A surface that mixes glutamates, exposed backbone and patches of hydrophobic side chains poses an awkward problem: a partner must cover the greasy parts while replacing the hydrogen bonds that the polar parts made with water. Such a site lies on an EsaC protein analog (Listeria type 3) from Streptococcaceae, the target of the nanobody varied here. Every structure and every effect on binding below is a model's plausible estimate, and none was measured.

Target sequence: MLPIGSIVYLKEGNRKIMVLNRGAILNQEGENIIFDYSGCIYPVGLEAEHVFYFNEENVDRVIFEGFKDEEESRYQELYRQWLAENATRLKKGKTGND

Starting nanobody: QVQLQESGGGLVQAGGSLRLSCTTSGRSLSTYVMSWFRQAPGEEREFVGAILWADGVTDYADSVKGRFTISRDNAKNTFYLQMNSLKTEDTAVYYCAAKRVNVGRPGRSYDYWGQGTQVTVSS

Structure prediction before any mutation:
């Protein structure tokens, strides 16, 4: 799992994307849909038009792995536990071409 | 399908205010970016501003920052363009548009467009 502030290329893109969130949730027609990440265009930052939701399988290349310390390691452990506890009420988002 | 209808256009004096509405057909907008564009005669269509429906995050073209504000009413499936301190340069047909949020790939285009509403700013 990538730390926030990581910079990647997506398999179907040519722009650097910076990771903003992990476990990004969209509500779609009453269902909570979870993605591994949401992100913005590097170096622009957050723009409504250019927020990206994606999963590990969409990542082509990691350019920079964000800062991580003991807090990040603990956060990732707690996040995995939270996912396991909530698996029945969350759907993993699909990222293929429509 | 999503259908969009603008309303609230008209004639206004420079320095005045006007509020446009865009009403959508009954479908949830939570996976959409909703935007305003404008087009003056003989010009290309110009981005005005956008709202990410799920989070309420907004962003604006430099030419309108500080004067225009986008807001939403989730219960009514409607979003608004509040235009303040209007200038004659703001005269255009204003369109609302919708696209799905970017999922897995960049470069989604706007799939749905309204018919447009005329805004005329007189000096």
């Amino acid at each position: 799992m990538l730390p926030i502030g990581s910079i990647v290329y997506l398999k179907e893109g040519n722009r650097k994307i910076m990771v903003l969130n992990r476990g990004a949730i969209l509500n779609q027609e009453g269902e909570n849909i979870i993605f591994d990440y949401s992100g913005c265009i590097y170096p622009v930052g957050l723009e409504a038009e250019h927020v990206f939701y994606f999963n590990e399988e969409n990542v082509d290349r990691v350019i920079f792995e964000g800062f991580k310390d003991e807090e990040e390691s603990r956060y990732q452990e707690l996040y995995r536990q939270w996912l396991a506890e909530n698996a029945t009420r969350l759907k993993k988002g699909k990222t293929g071409n429509d | 399908q999503v259908q969009l209808q603008e309303s609230g256009g008209g004639l206004v004096q420079a320095g005045g205010s006007l509020r446009l509405s865009c009403t959508t057909s009954g479908r949830s907008l939570s996976t959409y970016v909703m935007s305003w564009f404008r087009q003056a005669p003989g010009e290309e269509r110009e981005f005005v501003g956008a709202i990410l429906w799920a989070d309420g995050v907004t962003d604006y073209a430099d030419s309108v920052k500080g004067r225009f504000t986008i807001s939403r009413d989730n219960a009514k499936n409607t979003f608004y363009l509040q235009m303040n301190s209007l200038k004659t340069e703001d005269t255009a047909v204003y369109y609302c548009a919708a696209k799905r949020v970017n999922v897995g790939r960049p470069g989604r285009s706007y799939d749905y467009w309204g018919q447009g509403t005329q805004v005329t700013v007189s000096s």

Residues are numbered sequentially along each chain, not by an antibody scheme. Each mutant was made from the current lead, the best nanobody up to that point.

V33L lengthened a CDR1 valine that rested on the target's Ala48 and Glu49. The swap was predicted to be tolerated, with no real gain, and was not kept. Leucine touched the same pair, although the binder's Phe47 and Lys99 each lost a contact with target Glu49.

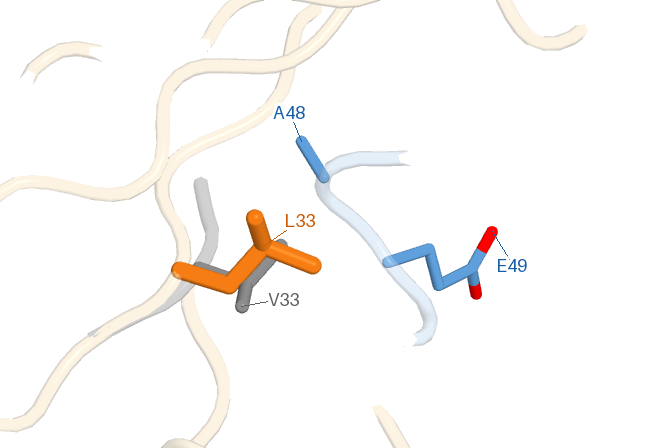
V33L beside target Ala48 and Glu49, with the old side chain gray, the new one orange and target residues blue. Here and below, any dashes link polar atoms that lie close in one sampled model; the text goes by what most predictions agree on, which may be fewer bonds.

S30D replaced a CDR1 serine that hydrogen-bonded to the backbone of target Asn27. This mutant came out far ahead in the prediction and became the current lead. Aspartate kept the bond and also packed against Asn27, while binder Ser28 gained its own bond to that backbone. The closer fit apparently outweighed a lost salt bridge between binder Arg27 and target Glu29.

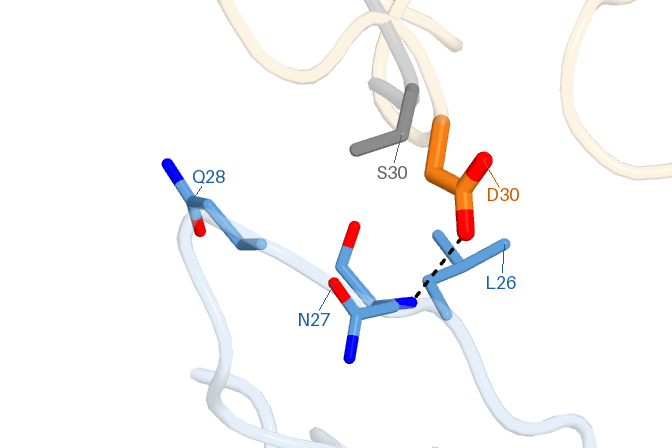
S30D with target Leu26, Asn27 and Gln28.

T31L+L52R changed a threonine lying on target Leu26 and Gln28, and a CDR2 leucine lying on target Ala48 and Val51. By the model, the mutant was far less likely to bind, and it could not be placed reliably. Arginine may have brought charge into a hydrophobic contact, but either swap could have been responsible.

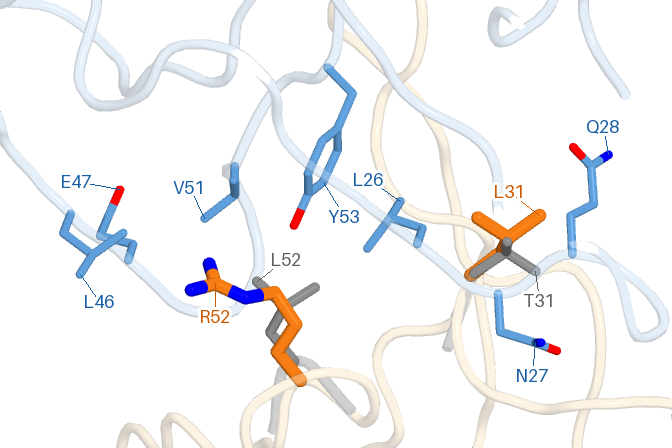
T31L+L52R with target Leu26, Gln28, Val51 and Tyr53.

D30E+L52Y extended the aspartate bonded to target Asn27 and put a ring in place of the leucine on target Ala48 and Val51. The pair was predicted to be severely damaging. No trustworthy arrangement of the complex emerged to show why.

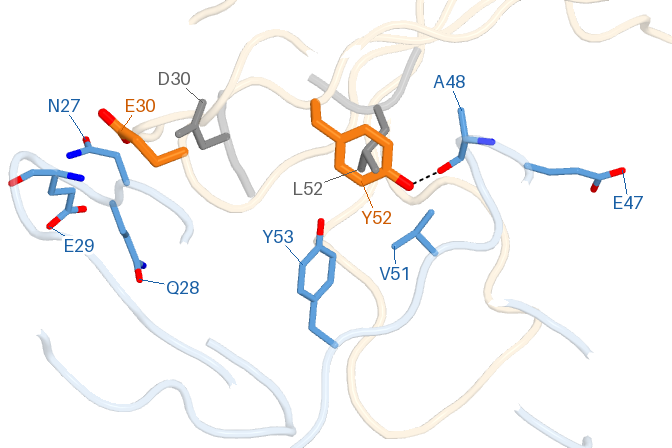
D30E+L52Y with target Asn27, Ala48 and Val51.

L52Y alone altered only the leucine on target Ala48 and Val51. It too fell far behind in the prediction, without a dependable pose. Tyrosine was thus enough to account for the previous result, perhaps being too bulky for this spot, and the effect of D30E remained unknown.

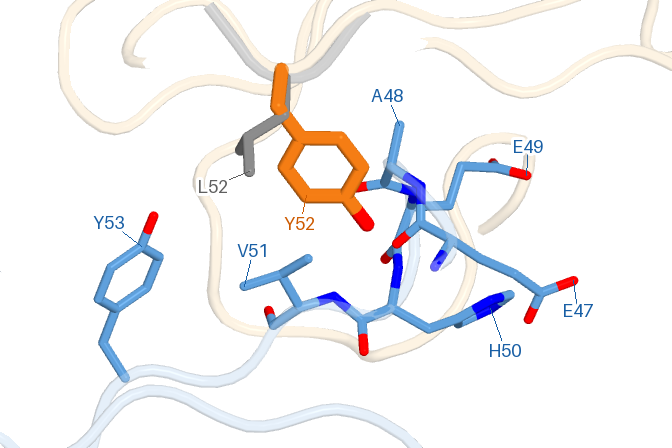
L52Y laid onto the earlier design's pose, near target Ala48, Val51 and Tyr53.

D30Y exchanged the aspartate on target Asn27 for an aromatic residue. It was predicted to destabilize the complex greatly. Tyrosine still leaned on Asn27, but neither it nor binder Ser28 bonded to that backbone. Binder Thr31 also left target Leu26, and binder Asp59 lost its bond to target Ala48, suggesting that the ring unseated more than its own loop.

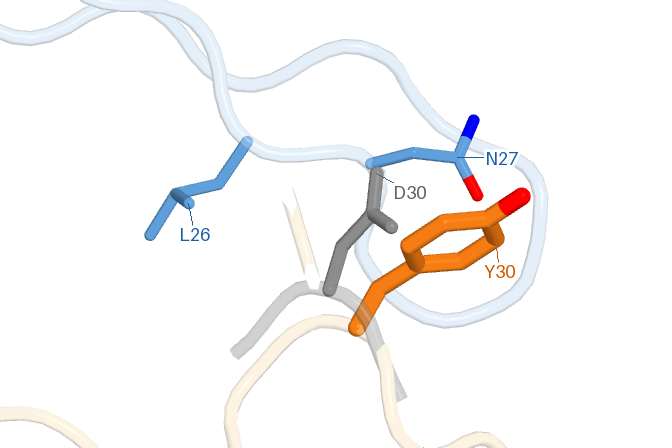
D30Y beside target Leu26 and Asn27.

D30R+G104T reversed the charge next to target Asn27 and gave a side chain to a CDR3 glycine whose backbone paired with that of target Tyr53. The combination was expected to hurt badly, and the model found no convincing complex. A branched residue may have crowded the backbone pairing, though the arginine was an equally possible cause.

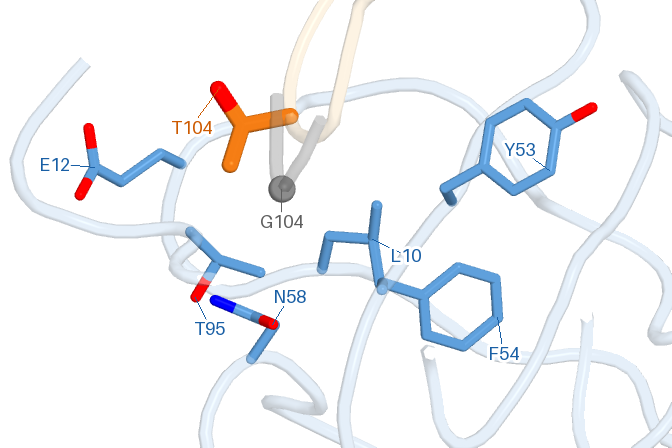
G104T laid onto the earlier design's pose, near target Tyr53, Phe54 and Asn58.

R27E+A50L altered an arginine that by then had no steady partner and an alanine that just grazed target Ala48 and Glu49. The mutant came out far behind in the prediction, its placement uncertain. Leucine may have lacked room, or the added acid may have been repelled by the acidic target.

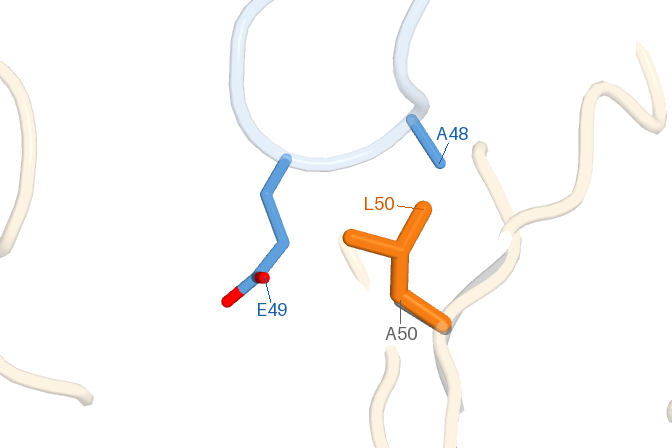
A50L laid onto the earlier design's pose, beside target Ala48 and Glu49.

M34L+D55E changed one residue in CDR1 and one in CDR2, neither in steady contact with the target. The pair was predicted to be advantageous, and both swaps entered the current lead. Glu55 now hydrogen-bonded to target Tyr53, Leu34 stayed out of contact, and binder Pro106 slipped off target Gly13. Glutamate's extra methylene plausibly supplied the reach, although neither swap was tried alone.

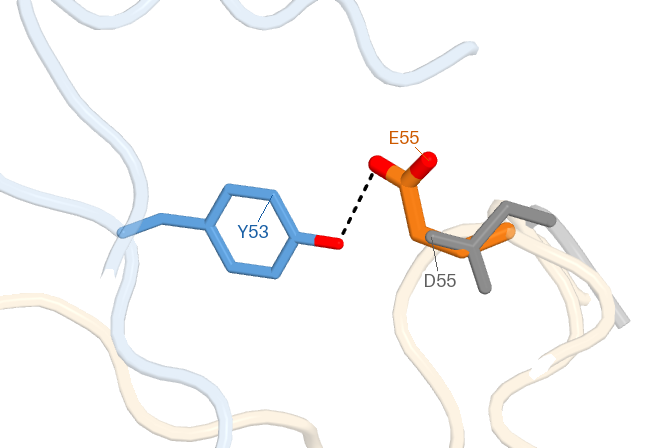
D55E beside target Tyr53.

P106F replaced a CDR3 proline that sat against target Phe52. By the model, this mutant was less likely to bind. The new ring lay on target Arg15 instead, and binder Lys99 traded its salt bridge with target Glu49 for a backbone hydrogen bond. The loop probably missed proline's rigidity or its compact fit on Phe52.

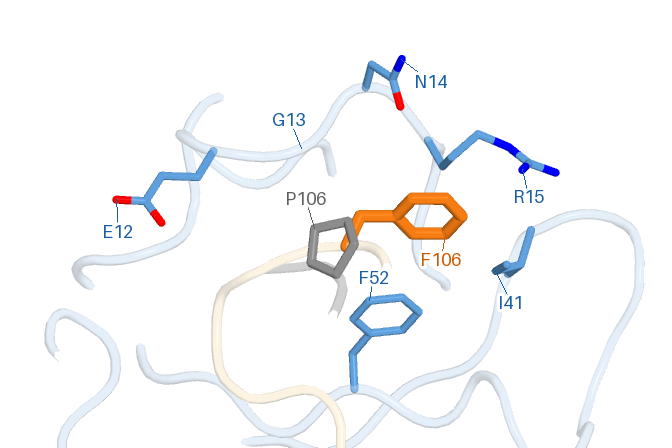
P106F with target Gly13, Arg15 and Phe52.

S28T+D30N made conservative changes to both CDR1 residues bonded to the backbone of target Asn27; the aspartate now touched target Leu26 as well. Together they were predicted to be highly damaging. Thr28 gave up its bond and rested on target Glu29, while Asn30 kept its bond but lost Leu26. The loop's fit seemed sensitive to small differences in shape or charge.

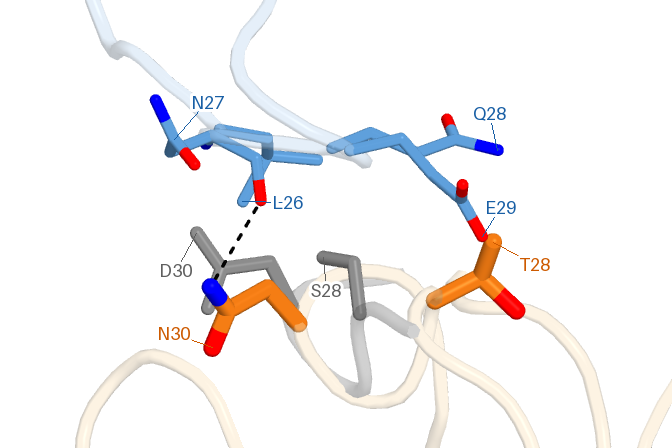
S28T+D30N with target Leu26 through Glu29.

S28T+V57I added a methyl group both to the serine bonded to target Asn27 and to a CDR2 valine on target Leu46 and Ala48. The prediction came out about level, so the current lead stood. Thr28 bonded to the backbone of target Glu29 instead, and Ile57 kept valine's partners. Since threonine was tolerated here, D30N became the likelier cause of the preceding loss.

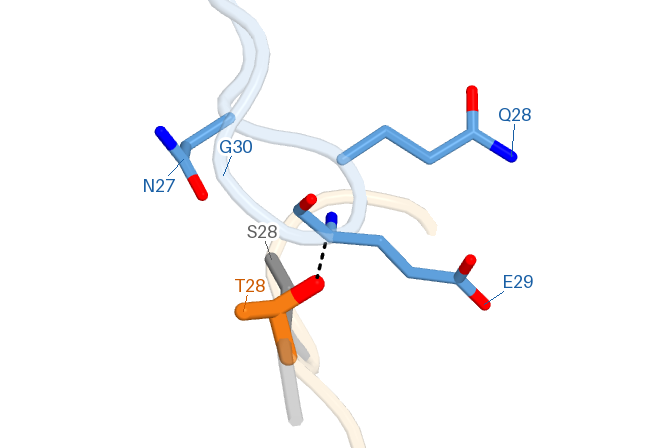
S28T with target Asn27 through Gly30.

A50Y+E55V enlarged the alanine at the edge of target Ala48 and Glu49 and removed the glutamate bonded to target Tyr53. These swaps were expected to hurt greatly, and no reliable pose was found. Valine's side chain cannot hydrogen-bond, and a second setback with a large residue at position 50 suggested crowding, but neither cause was isolated.

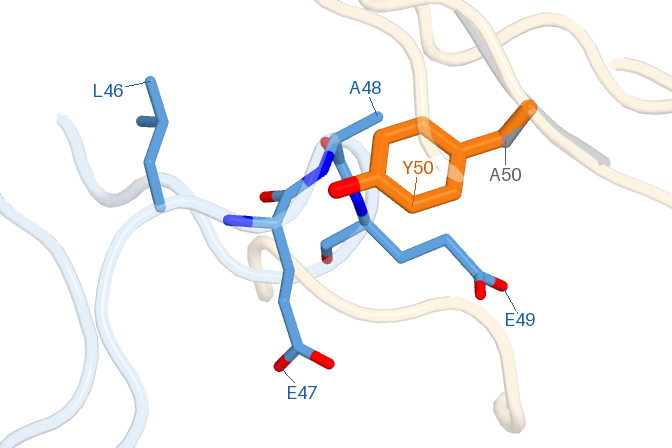
A50Y laid onto the earlier design's pose, near target Leu46 through Glu49.

N102V replaced a CDR3 asparagine that bonded to the backbone of target Glu49 and Val51, lay against Phe52 and paired its own backbone with that of Tyr53. The swap was predicted to destabilize the complex severely. Valine merely brushed Phe52, binder Val103 lost target Phe35, and binder Gly104 lost its bond to Tyr53. The amide had probably anchored this whole stretch along the target's strand.

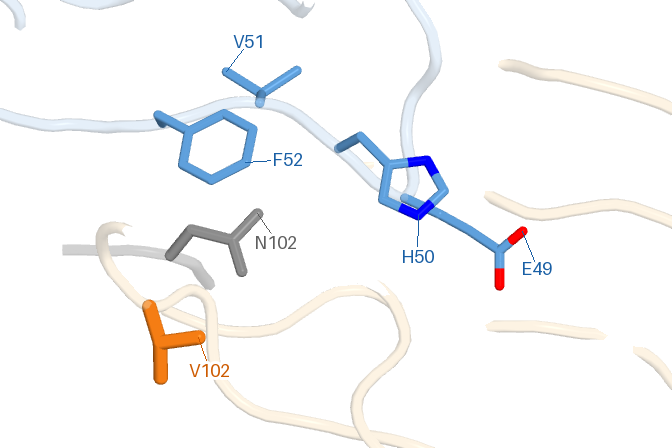
N102V with target Glu49 through Phe52.

L52F+P106M changed the leucine on target Ala48 and Val51 and the proline on target Phe52. The model made this mutant far less likely to bind. Both residues kept their partners and added more: target Tyr53 for the phenylalanine, Gly13 and Arg15 for the methionine. Yet CDR1 lost both bonds to the backbone of target Asn27, so the extra bulk may have shifted the nanobody.

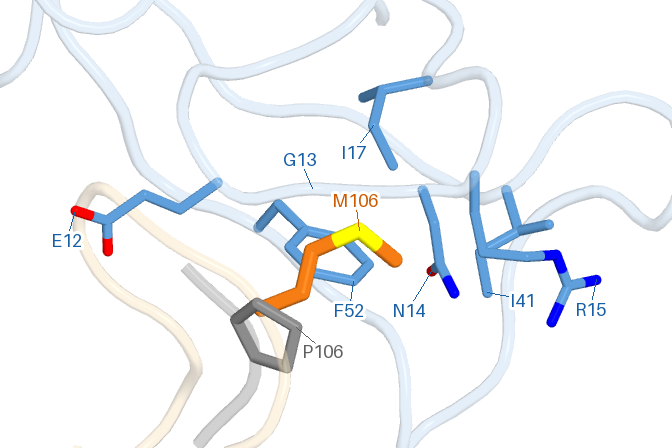
P106M with target Gly13, Arg15 and Phe52.

A54P+P106K altered a CDR2 alanine in glancing contact with target Leu26 and Tyr53, along with the proline on target Phe52. In the prediction it trailed the current lead by a wide margin. Pro54 packed against Leu26, which binder Asp30 no longer did, and Lys106 scarcely met Phe52. Stiffening one loop or loosening the other could have explained the result.

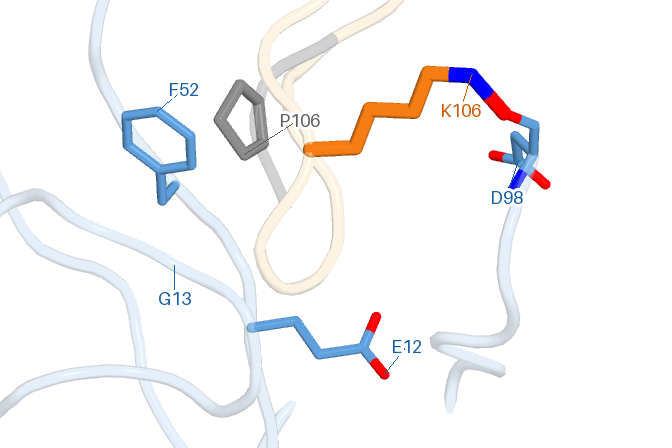
P106K with target Glu12, Gly13, Phe52 and Asp98.

R27H+N102Q changed an arginine that skimmed target Glu29 and lengthened the asparagine bonded to target Glu49, Val51 and Tyr53. The pair was predicted to be very damaging. His27 found no steady partner, Gln102 kept most contacts but missed the bond to Val51, and binder Arg105 lost its salt bridge to target Glu12. The longer amide probably could not bridge both backbone groups, though R27H may have contributed.

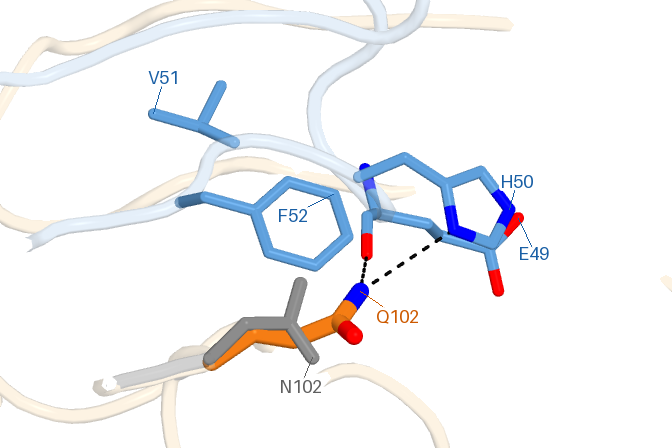
N102Q with target Glu49 through Phe52.

G107N+S109T changed two CDR3 residues with no lasting hold on the target. By the model, this mutant was more likely to bind, and it became the current lead. Neither new residue made steady contact, while binder Lys99 switched from a salt bridge with target Glu49 to a backbone hydrogen bond. That switch had also appeared in losing mutants, so the contacts did not explain the gain.

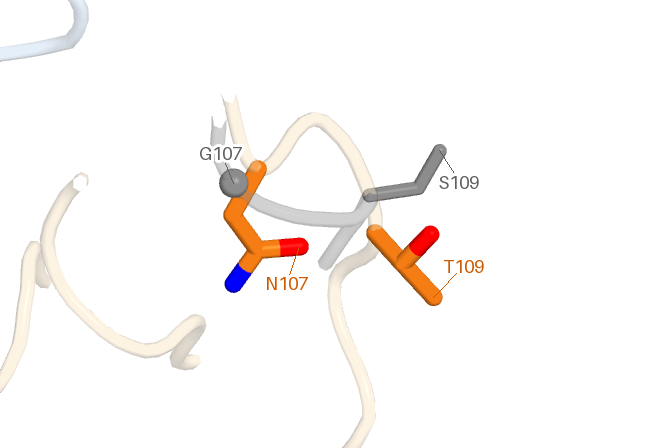
G107N+S109T, with no target residue close enough to be drawn.

S28R+V57D put charges in place of the serine bonded to target Asn27 and the valine covering target Leu46, Glu47 and Ala48. The swaps were expected to hurt severely. Arg28 still bonded to Asn27 but no longer to its backbone, Asp57 touched only Leu46, and binder Glu55 lost its bond to target Tyr53. A carboxylate probably suited this greasy patch beside an acid poorly, although the arginine could have shared the blame.

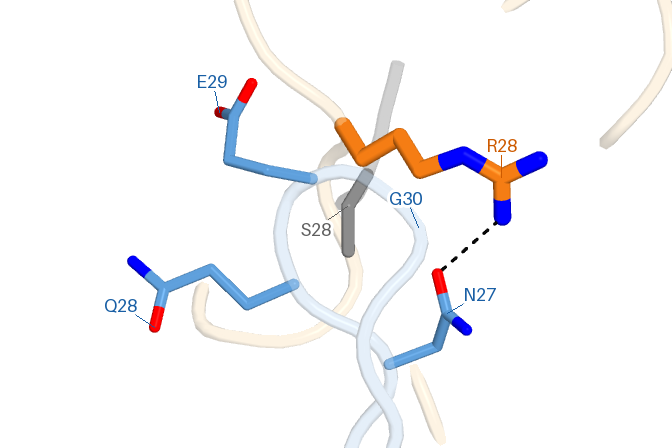
S28R with target Asn27 through Gly30.

The best design overall carried S30D+M34L+D55E+G107N+S109T. It came out far ahead of the starting nanobody in the prediction, with a confidently modelled interface.

Final nanobody: QVQLQESGGGLVQAGGSLRLSCTTSGRSLDTYVLSWFRQAPGEEREFVGAILWAEGVTDYADSVKGRFTISRDNAKNTFYLQMNSLKTEDTAVYYCAAKRVNVGRPNRTYDYWGQGTQVTVSS

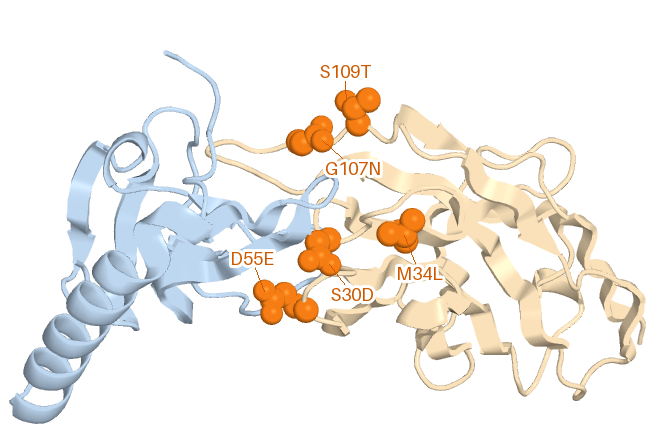
The whole final complex, with the target pale blue, the binder pale orange and side chains that differ from the start as orange spheres.

For this target, the predictions favored short polar side chains that bond to exposed backbone. In the binder, Ser28 and Asp30 held target Asn27, while Asn102, with the backbone of Gly104, secured CDR3 along target Glu49 to Tyr53. Compact hydrophobic residues supplied the packing: Val33, Leu52 and Val57 around target Ala48, and Pro106 on target Phe52. Glu55, long enough to reach target Tyr53, was favored together with Leu34, as was the pair Asn107 and Thr109.

Binder positions 33 and 57 tolerated an extra carbon, but single swaps argued against tyrosine at 30 or 52, valine at 102 and phenylalanine at 106. Paired swaps warned, less certainly, against bulk at 50 or 104, charge at 52 or 57, and even close analogs of Asp30 and Asn102. Larger side chains that added packing at the cost of bonds to the target's backbone were predicted to be a poor trade.